The target is a DUF4878 domain-containing protein.

Target sequence: MKKWLLITIMLPIILMGCSNSGGSTKDTSSEGLSENAKAVKEVLEKNLQATQEEEMEAYLNTLVESGRESTKNEIEGFFKDYDIKYELLDFEVLEEEETKMKVESEQRATAEYIAEGLSYHDHIARMEQTFIVEDGDWRISESKIINTDIIN

Starting minibinder sequence: QNQRLFKEKKLPGGYAARLFLLPEKKARIVLAREKNPNDVFAAIFFSYKSLKEAEDYFEQFLLIVFGDQ

Folding the sequences together gives this model.
């Protein structure tokens, strides 16, 4: 089975027009986001991509520096025993400050492989995550699972 | 680390999910081998406003990793 990697220079097409009501249920377009919110969304997308592809350095670079050492030890086990596909379904800014941002997103997670004896249910998670600026870059500082919808 | 175990759920297969409380209303949810807590499989770090809120987040995590066969 082959994994297709789309190596694409993403050129966002920004269409000047109304998003539908409740844009949280559509594709995760960047339309209507501030420049800082676009940067935060890109960091979240990199985090999900690095988790799915099990790219340790890329994953750690999305986190606040203070959490990297402990998270490295923790995520190594996850990378070893789980193969999860992630899809960002929705992205919304809840709170925005100059150096801190809280966002809400919906993320679909589906397991392609789980090591024997482990359990993981395919789901859509509504996540609340906090980002802060460190050394000029947005970094994830907190994650909460607000709601979990199991996919049968 | 000044963490305190607040909740634990033993899971099938010899795993446990644990909710730790930290100073300043911070918390961690950790999925690890029950009898080797250094053998960690997942962790989430967050702030909470009340213990009920932290417990609610723990229950949402449990839906992912704990279930019927």
């Amino acid at each position: 089975m082959k994994k297709w990697l789309l190596i694409t220079i993403m050129l966002p097409i920004i269409l000047m027009g109304c998003s539908n009501s409740g844009g949280s249920t559509k594709d995760t377009s960047s339309e209507g986001l501030s420049e800082n919110a676009k940067a935060v969304k890109e960091v979240l997308e990199k985090n999900l991509q690095a988790t799915q592809e099990e790219e340790m350095e890329a994953y750690l670079n999305t986190l606040v520096e203070s959490g990297r050492e402990s998270t490295k030890n923790e995520i190594e086990g996850f990378f070893k025993d789980y193969d999860i596909k992630y899809e960002l379904l929705d992205f919304e800014v809840l709170e925005e400050e100059e150096t801190k941002m809280k966002v809400e997103s919906e993320q679909r997670a589906t397991a392609e492989y789980i090591a024997e004896g482990l359990s993981y249910h395919d789901h859509i998670a509504r996540m609340e995550q906090t980002f802060i600026v460190e050394d000029g870059d947005w970094r994830i500082s907190e994650s909460k699972i607000i709601n979990t919808d199991i996919i049968n | 680390q000044n963490q305190r175990l607040f909740k634990e759920k033993k899971l099938p297969g010899g795993y446990a999910a644990r909710l730790f409380l930290l100073p300043e209303k911070k918390a961690r949810i950790v999925l690890a081998r029950e009898k080797n807590p250094n053998d960690v499989f997942a962790a989430i770090f967050f702030s909470y406003k009340s213990l009920k809120e932290a417990e609610d987040y723990f229950e949402q995590f449990l839906l992912i990793v704990f279930g019927d066969q």

Every structure and every effect on binding described here comes from computation, not from experiment.

The first round makes the swap Tyr57→Ser in the binder's helix, and against the target this variant is predicted to perform far better than the starting sequence. The tyrosine rests on target Lys144 and Ile146, whereas the serine hydrogen-bonds to the backbone of target Ile145. Binder Glu53 gains a salt bridge to target Lys144, though it also nears target Glu128, and binder Ser47 and Gln60 give up some contacts. Removing the bulky ring plausibly lets the helix settle against the target strand. This variant becomes the parent sequence.

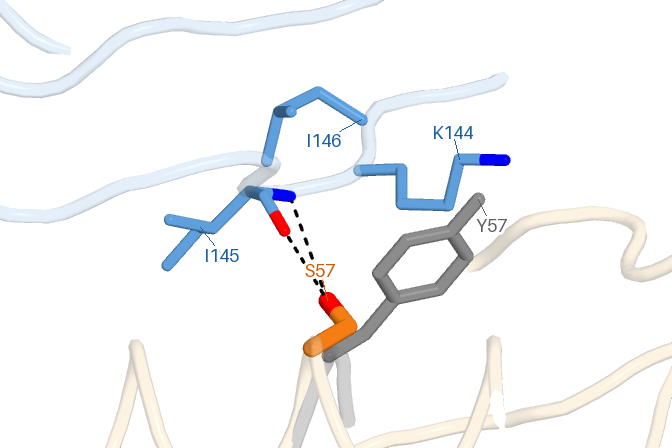
Tyr57→Ser beside target Lys144, Ile145 and Ile146, with the old side chain gray, the new one orange and target residues blue. Each close-up shows one of several predicted models, with close polar atoms joined by dashes; the text goes by what most predictions agree on, which may be fewer bonds.

Checked in silico, Ile64→Lys looks like a severe downgrade. In the parent sequence, this helix residue lies against target Tyr120, His123 and Thr148. Lysine keeps the backbone hydrogen bond to target His121 and touches His123 and Ile145, but loses Tyr120 and Thr148. The site seems to prefer a branched hydrocarbon to a flexible, charged chain, and isoleucine stays.

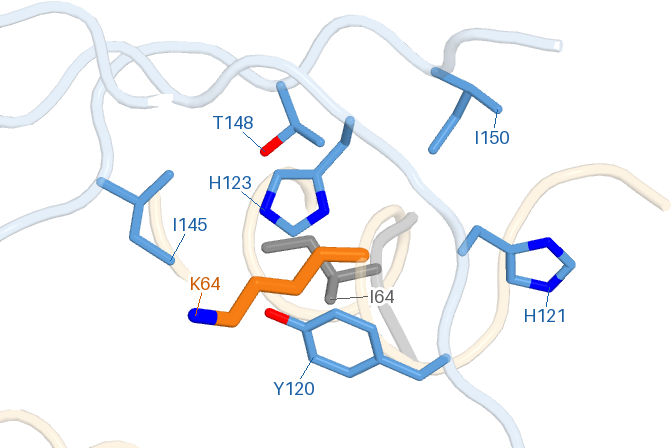
Ile64→Lys among target Tyr120, His121, His123, Ile145 and Thr148.

Benchmarked against the parent sequence, the neighboring helix swap Leu63→Tyr ranks lower for predicted binding. Either side chain meets target Thr148 and Ile150, and the variant even adds contacts elsewhere, so the contacts do not explain the decline. Leucine is retained.

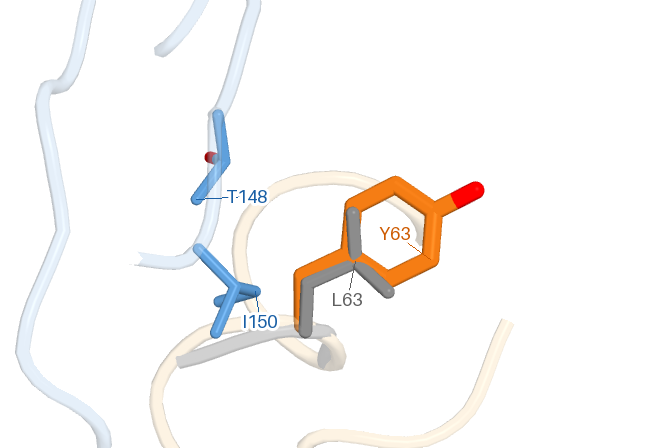
Leu63→Tyr beside target Thr148 and Ile150.

In the computational screen, Tyr15→Ile/Gln60→His is predicted to weaken binding greatly. Tyr15, on the binder's second strand, normally leans on target Leu118, while Gln60 in the helix touches target Ile145 and Asn147 and hydrogen-bonds with Thr148. The variant cannot be placed reliably on the target, and this round alone cannot divide the blame. Neither swap is kept.

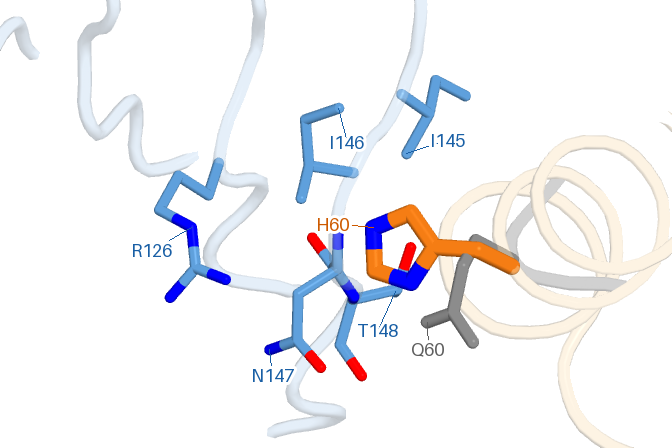
Gln60→His near target Ile145, Asn147 and Thr148, with the variant overlaid on the parent's pose.

With Arg28→Ala/Phe61→His on the binder, modelled affinity falls far below that of the parent sequence. The pair removes a salt bridge from the third strand to target Glu74 and puts a more polar ring where the helix meets target Ile145. Either change could matter, but no dependable binding geometry emerges to tell them apart, and the pair is set aside.

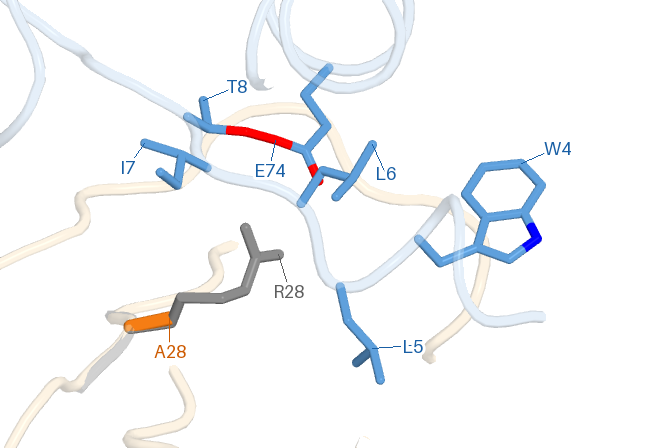
Arg28→Ala overlaid on the parent's pose, with target Glu74 and the stretch from Trp4 to Thr8.

The next round takes Tyr15→Ile alone, and against the target it is predicted to perform far worse than the parent sequence. Again the complex is too uncertain to read, so this swap suffices for a loss like that of the earlier pair containing it. The long aromatic side chain may reach the target loop at Leu118 in a way that isoleucine cannot. Tyr15 stays.

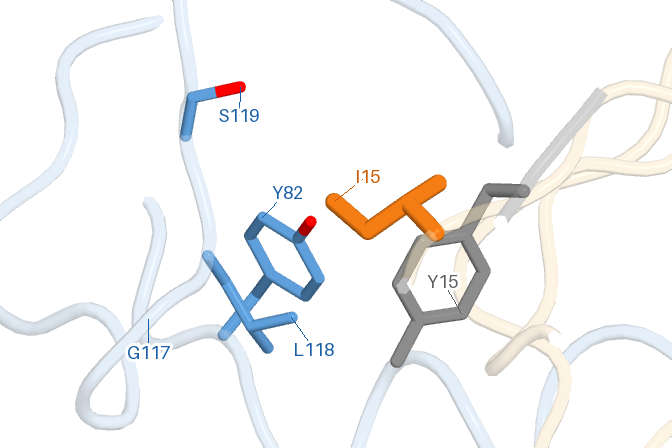
Tyr15→Ile with target Tyr82, Gly117, Leu118 and Ser119.

Tested in silico, the binder loop swap Val40→Asp looks like a wash. Valine touches target Glu74, and aspartate puts a negative charge beside that same carboxylate. Meanwhile binder Arg33 gains a salt bridge to target Asp81, which may offset the repulsion. The parent sequence is unchanged.

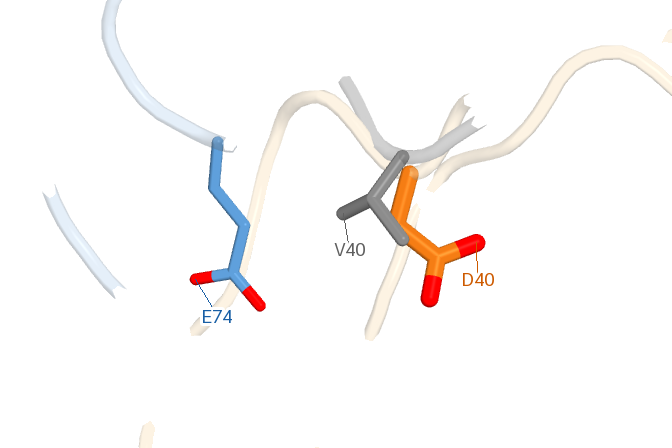
Val40→Asp beside target Glu74.

Set against the parent sequence, the double helix swap Gln60→Ser/Ile64→Ala ranks far lower for predicted binding. Serine preserves most of the glutamine's contacts but loses the side-chain hydrogen bond to the backbone of target Thr148. Alanine still touches target His123, but loses Tyr120, Thr148 and the backbone bond to His121. Shorter side chains probably leave this face of the helix underfilled, although their separate costs are unknown. Both are dropped.

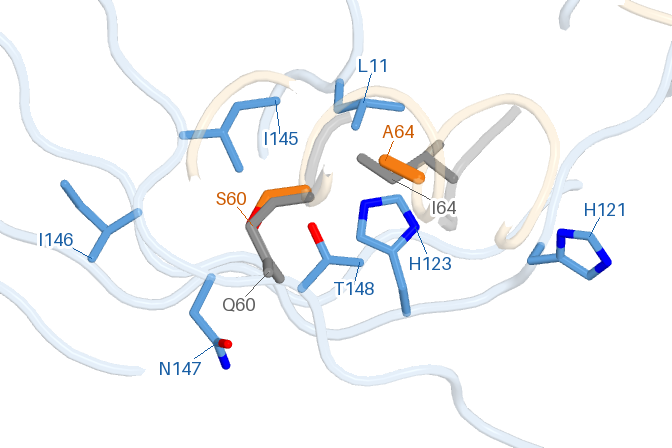
Gln60→Ser/Ile64→Ala with target His121, His123, Ile145, Asn147 and Thr148.

The screen predicts that Phe46→Lys, on the binder's fourth strand, weakens binding sharply. The phenylalanine lies against target Lys144, whose long hydrocarbon stem suits an aromatic face. A lysine here would bring two positive charges together, a likely cause of the loss, though the variant yields no trustworthy pose in which to check it. Phe46 remains.

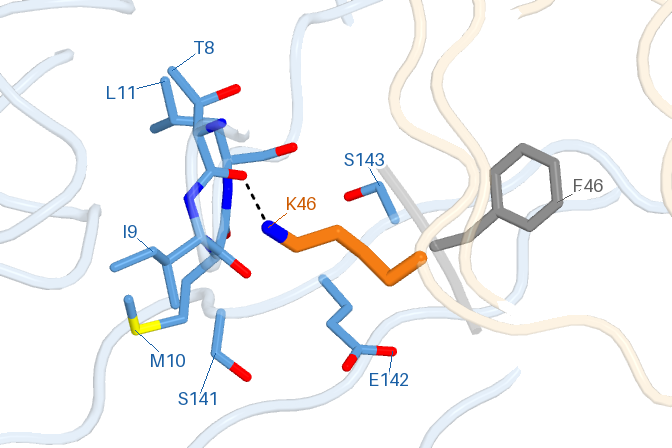
Phe46→Lys with target Thr8 to Leu11 and Ser141 to Ser143.

With Gly13→His in a binder loop, computed affinity roughly matches that of the parent sequence. Glycine only grazes target Gly117, and histidine makes fuller contact with it. Extra contact between these two loops appears to be worth little, and the swap is not carried forward.

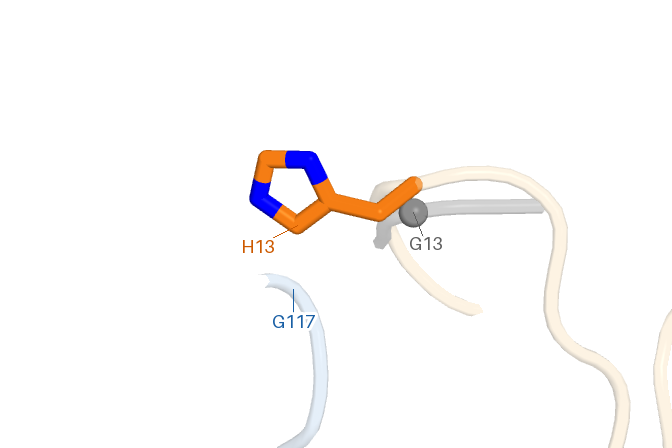
Gly13→His beside target Gly117.

Against the target, Arg28→Ala on its own is predicted to perform far worse than the parent sequence. Alanine cannot form the salt bridge to target Glu74, and the model finds no convincing placement for the binder. This suggests that the charge pair is an important anchor, so arginine is kept. The swap could account for the earlier result with Phe61→His, whose own effect remains unknown.

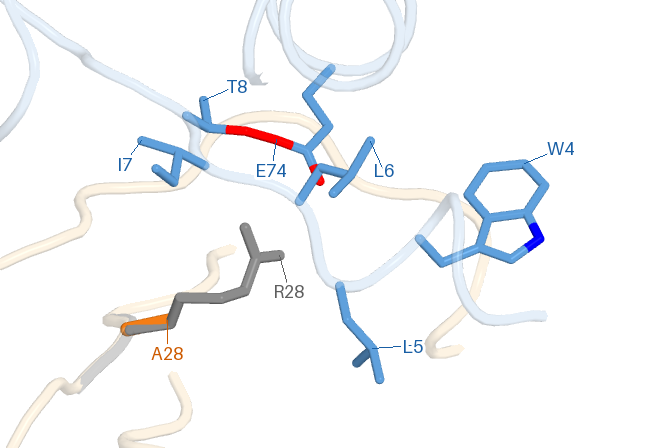
Arg28→Ala alone, superposed on the parent's pose, with target Glu74 and Trp4 to Thr8.

Checked in silico, Phe41→Val on the fourth strand looks like an upgrade. The phenylalanine touches target Asp81 and Leu118. Valine instead sits against target Tyr82, and its backbone hydrogen-bonds to that of target Phe78. A compact, β-branched residue suits a strand and may let the main chain approach the target more closely. The swap joins the parent sequence.

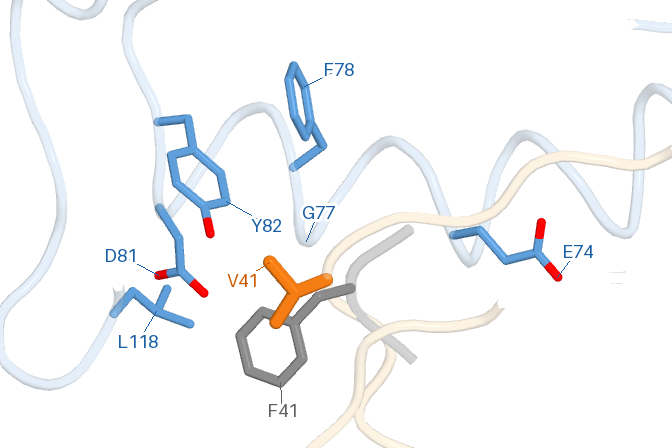
Phe41→Val among target Phe78, Asp81, Tyr82 and Leu118.

Benchmarked against this updated parent sequence, Gln60→His ranks lower for predicted binding. Histidine keeps the glutamine's contacts with target Ile145, Asn147 and Thr148, and adds others, including a hydrogen bond to the backbone of target Ile146. The contacts offer no explanation, a reminder that more of them need not mean a better fit. Glutamine stays in the helix.

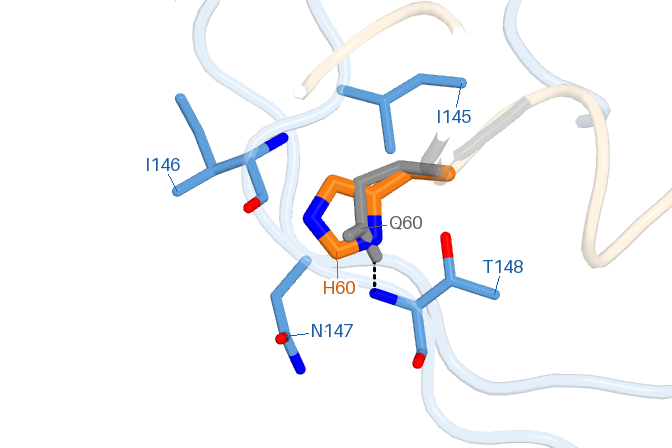
Gln60→His along target Ile145, Ile146, Asn147 and Thr148.

In the computational screen, Phe46→Leu/Phe61→Tyr is predicted to weaken binding severely. The strand loses its aromatic ring against target Lys144, and the helix gains a hydroxyl on the ring that meets nonpolar target Ile145. Both changes look conservative, yet together they leave the binder without a well-defined pose. Neither can be singled out, and both phenylalanines are kept.

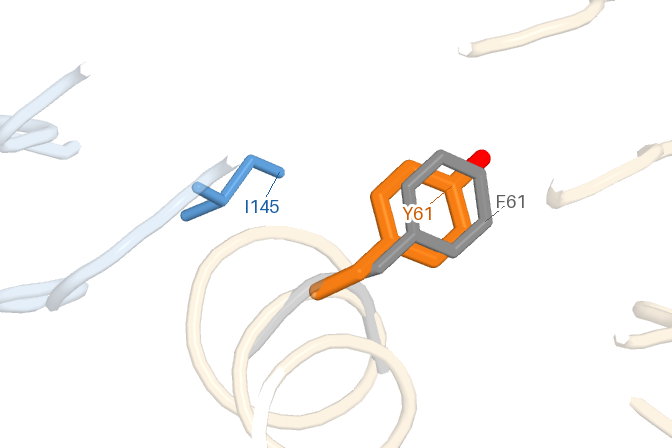
Phe61→Tyr beside target Ile145, with the variant laid over the parent's pose.

With Ala43→Tyr/Gln69→Tyr on the binder, expected affinity drops far below that of the parent sequence. On the fourth strand, Tyr43 keeps the alanine's contact with target Glu74 and adds packing and a hydrogen bond to target Thr71. The binder's terminal residue 69 has no consistent partner before or after. Crowding against the target helix is conceivable, but the contacts do not account for the loss or assign it to one swap. The pair is discarded.

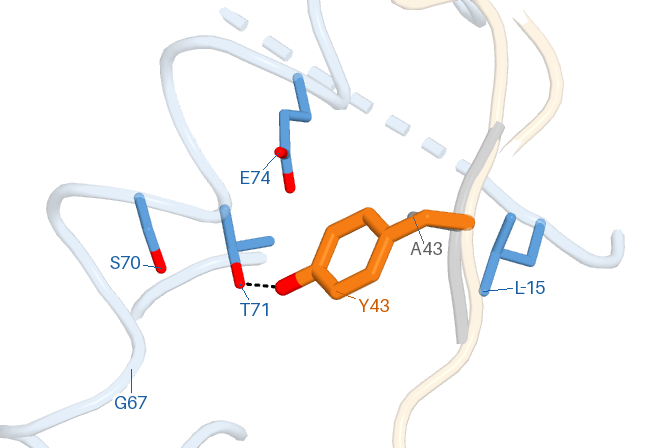
Ala43→Tyr near target Ser70, Thr71 and Glu74.

Against the target, Phe66→Tyr is predicted to perform on par with the parent sequence. This residue, in the loop after the binder's helix, hydrogen-bonds to target His121 through its backbone, while the tyrosine merely brushes that histidine. The side chain seems to contribute little either way, and the swap is not adopted.

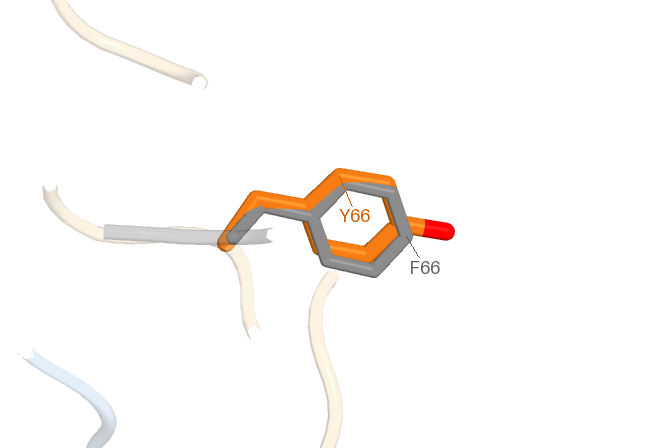
Phe66→Tyr, with no target residue near enough to be drawn.

Examined in silico, Ala42→Ile/Gly67→Pro looks like an upgrade. On the fourth strand, alanine touches only target Phe78, whereas isoleucine also reaches target Tyr82 and Tyr120. In the loop, proline trades the glycine's glancing contact with target His121 for a seat against Ser119, and binder Leu63 regains target Ile150. Better filling of the aromatic cluster and a stiffer loop are both plausible causes, which this round does not separate. Both swaps enter the parent sequence.

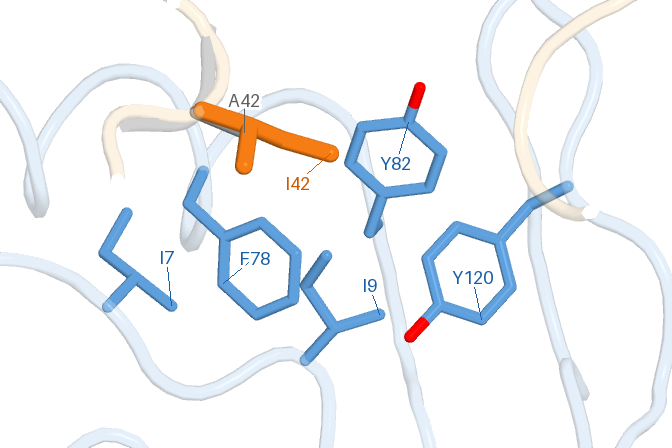
Ala42→Ile among target Ile7, Ile9, Phe78, Tyr82 and Tyr120.

Compared with that parent sequence, Ser47→Asn/Asp68→Thr ranks far lower for predicted binding. On the fourth strand, asparagine keeps the serine's hydrogen bonds to target Glu142 and presses against it, but binder Lys26 loses its salt bridge to that glutamate and binder Phe45 loses contact with it too. In the tail, threonine gives up the aspartate's hydrogen bond to target His121. Either disturbance could be responsible, and neither swap is kept.

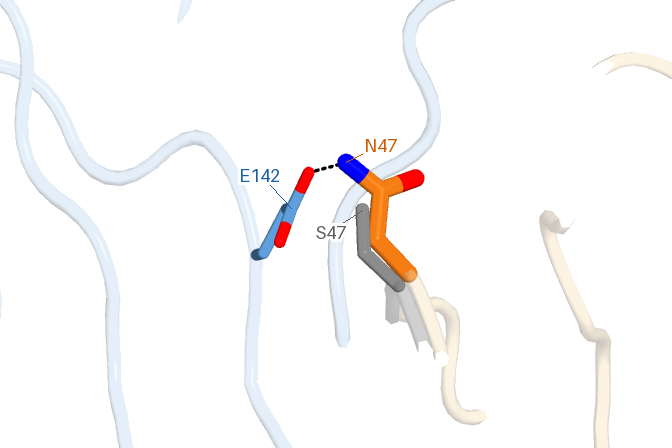
Ser47→Asn beside target Glu142.

The best design of the series carries Phe41→Val/Ala42→Ile/Tyr57→Ser/Gly67→Pro. It ranks far above the start for predicted binding, and its interface is modelled with confidence.

Final sequence: QNQRLFKEKKLPGGYAARLFLLPEKKARIVLAREKNPNDVVIAIFFSYKSLKEAEDSFEQFLLIVFPDQ

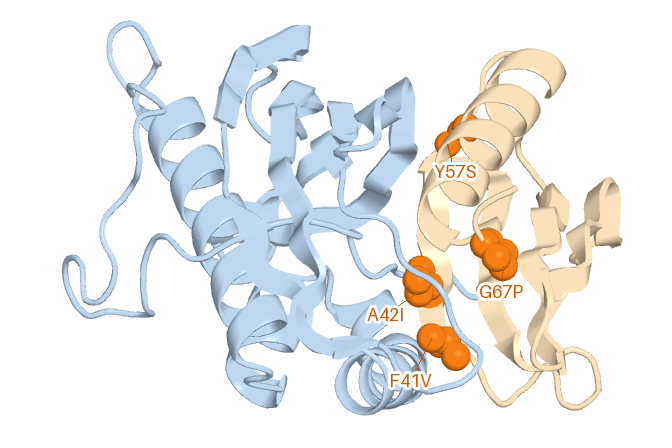
The whole final complex, with the target pale blue, the binder pale orange and the side chains that differ from the start as orange spheres.

The predictions favor a binder whose fourth strand and helix both fit closely along the target strand running from Glu142 to Ile150. On the binder's helix, this means a small polar serine at 57, glutamine at 60 to hydrogen-bond with target Thr148, and aliphatic side chains at 63 and 64. On its strand, they favor a compact valine at 41 and phenylalanine at 46 against target Lys144. Isoleucine at 42, facing the target's aromatic cluster, is favored together with proline at 67. Binder Tyr15 on target Leu118 and binder Arg28 paired with target Glu74 appear to be anchors, while binder positions 13, 40 and 66 tolerate the swaps tried.

The predictions disfavor lysine at binder position 46 or 64, tyrosine at 57 or 63, histidine at 60, and shortening either anchor. The paired swaps also suggest caution about altering binder Phe61, enlarging Ala43 or disturbing the contacts around target Glu142 and His121.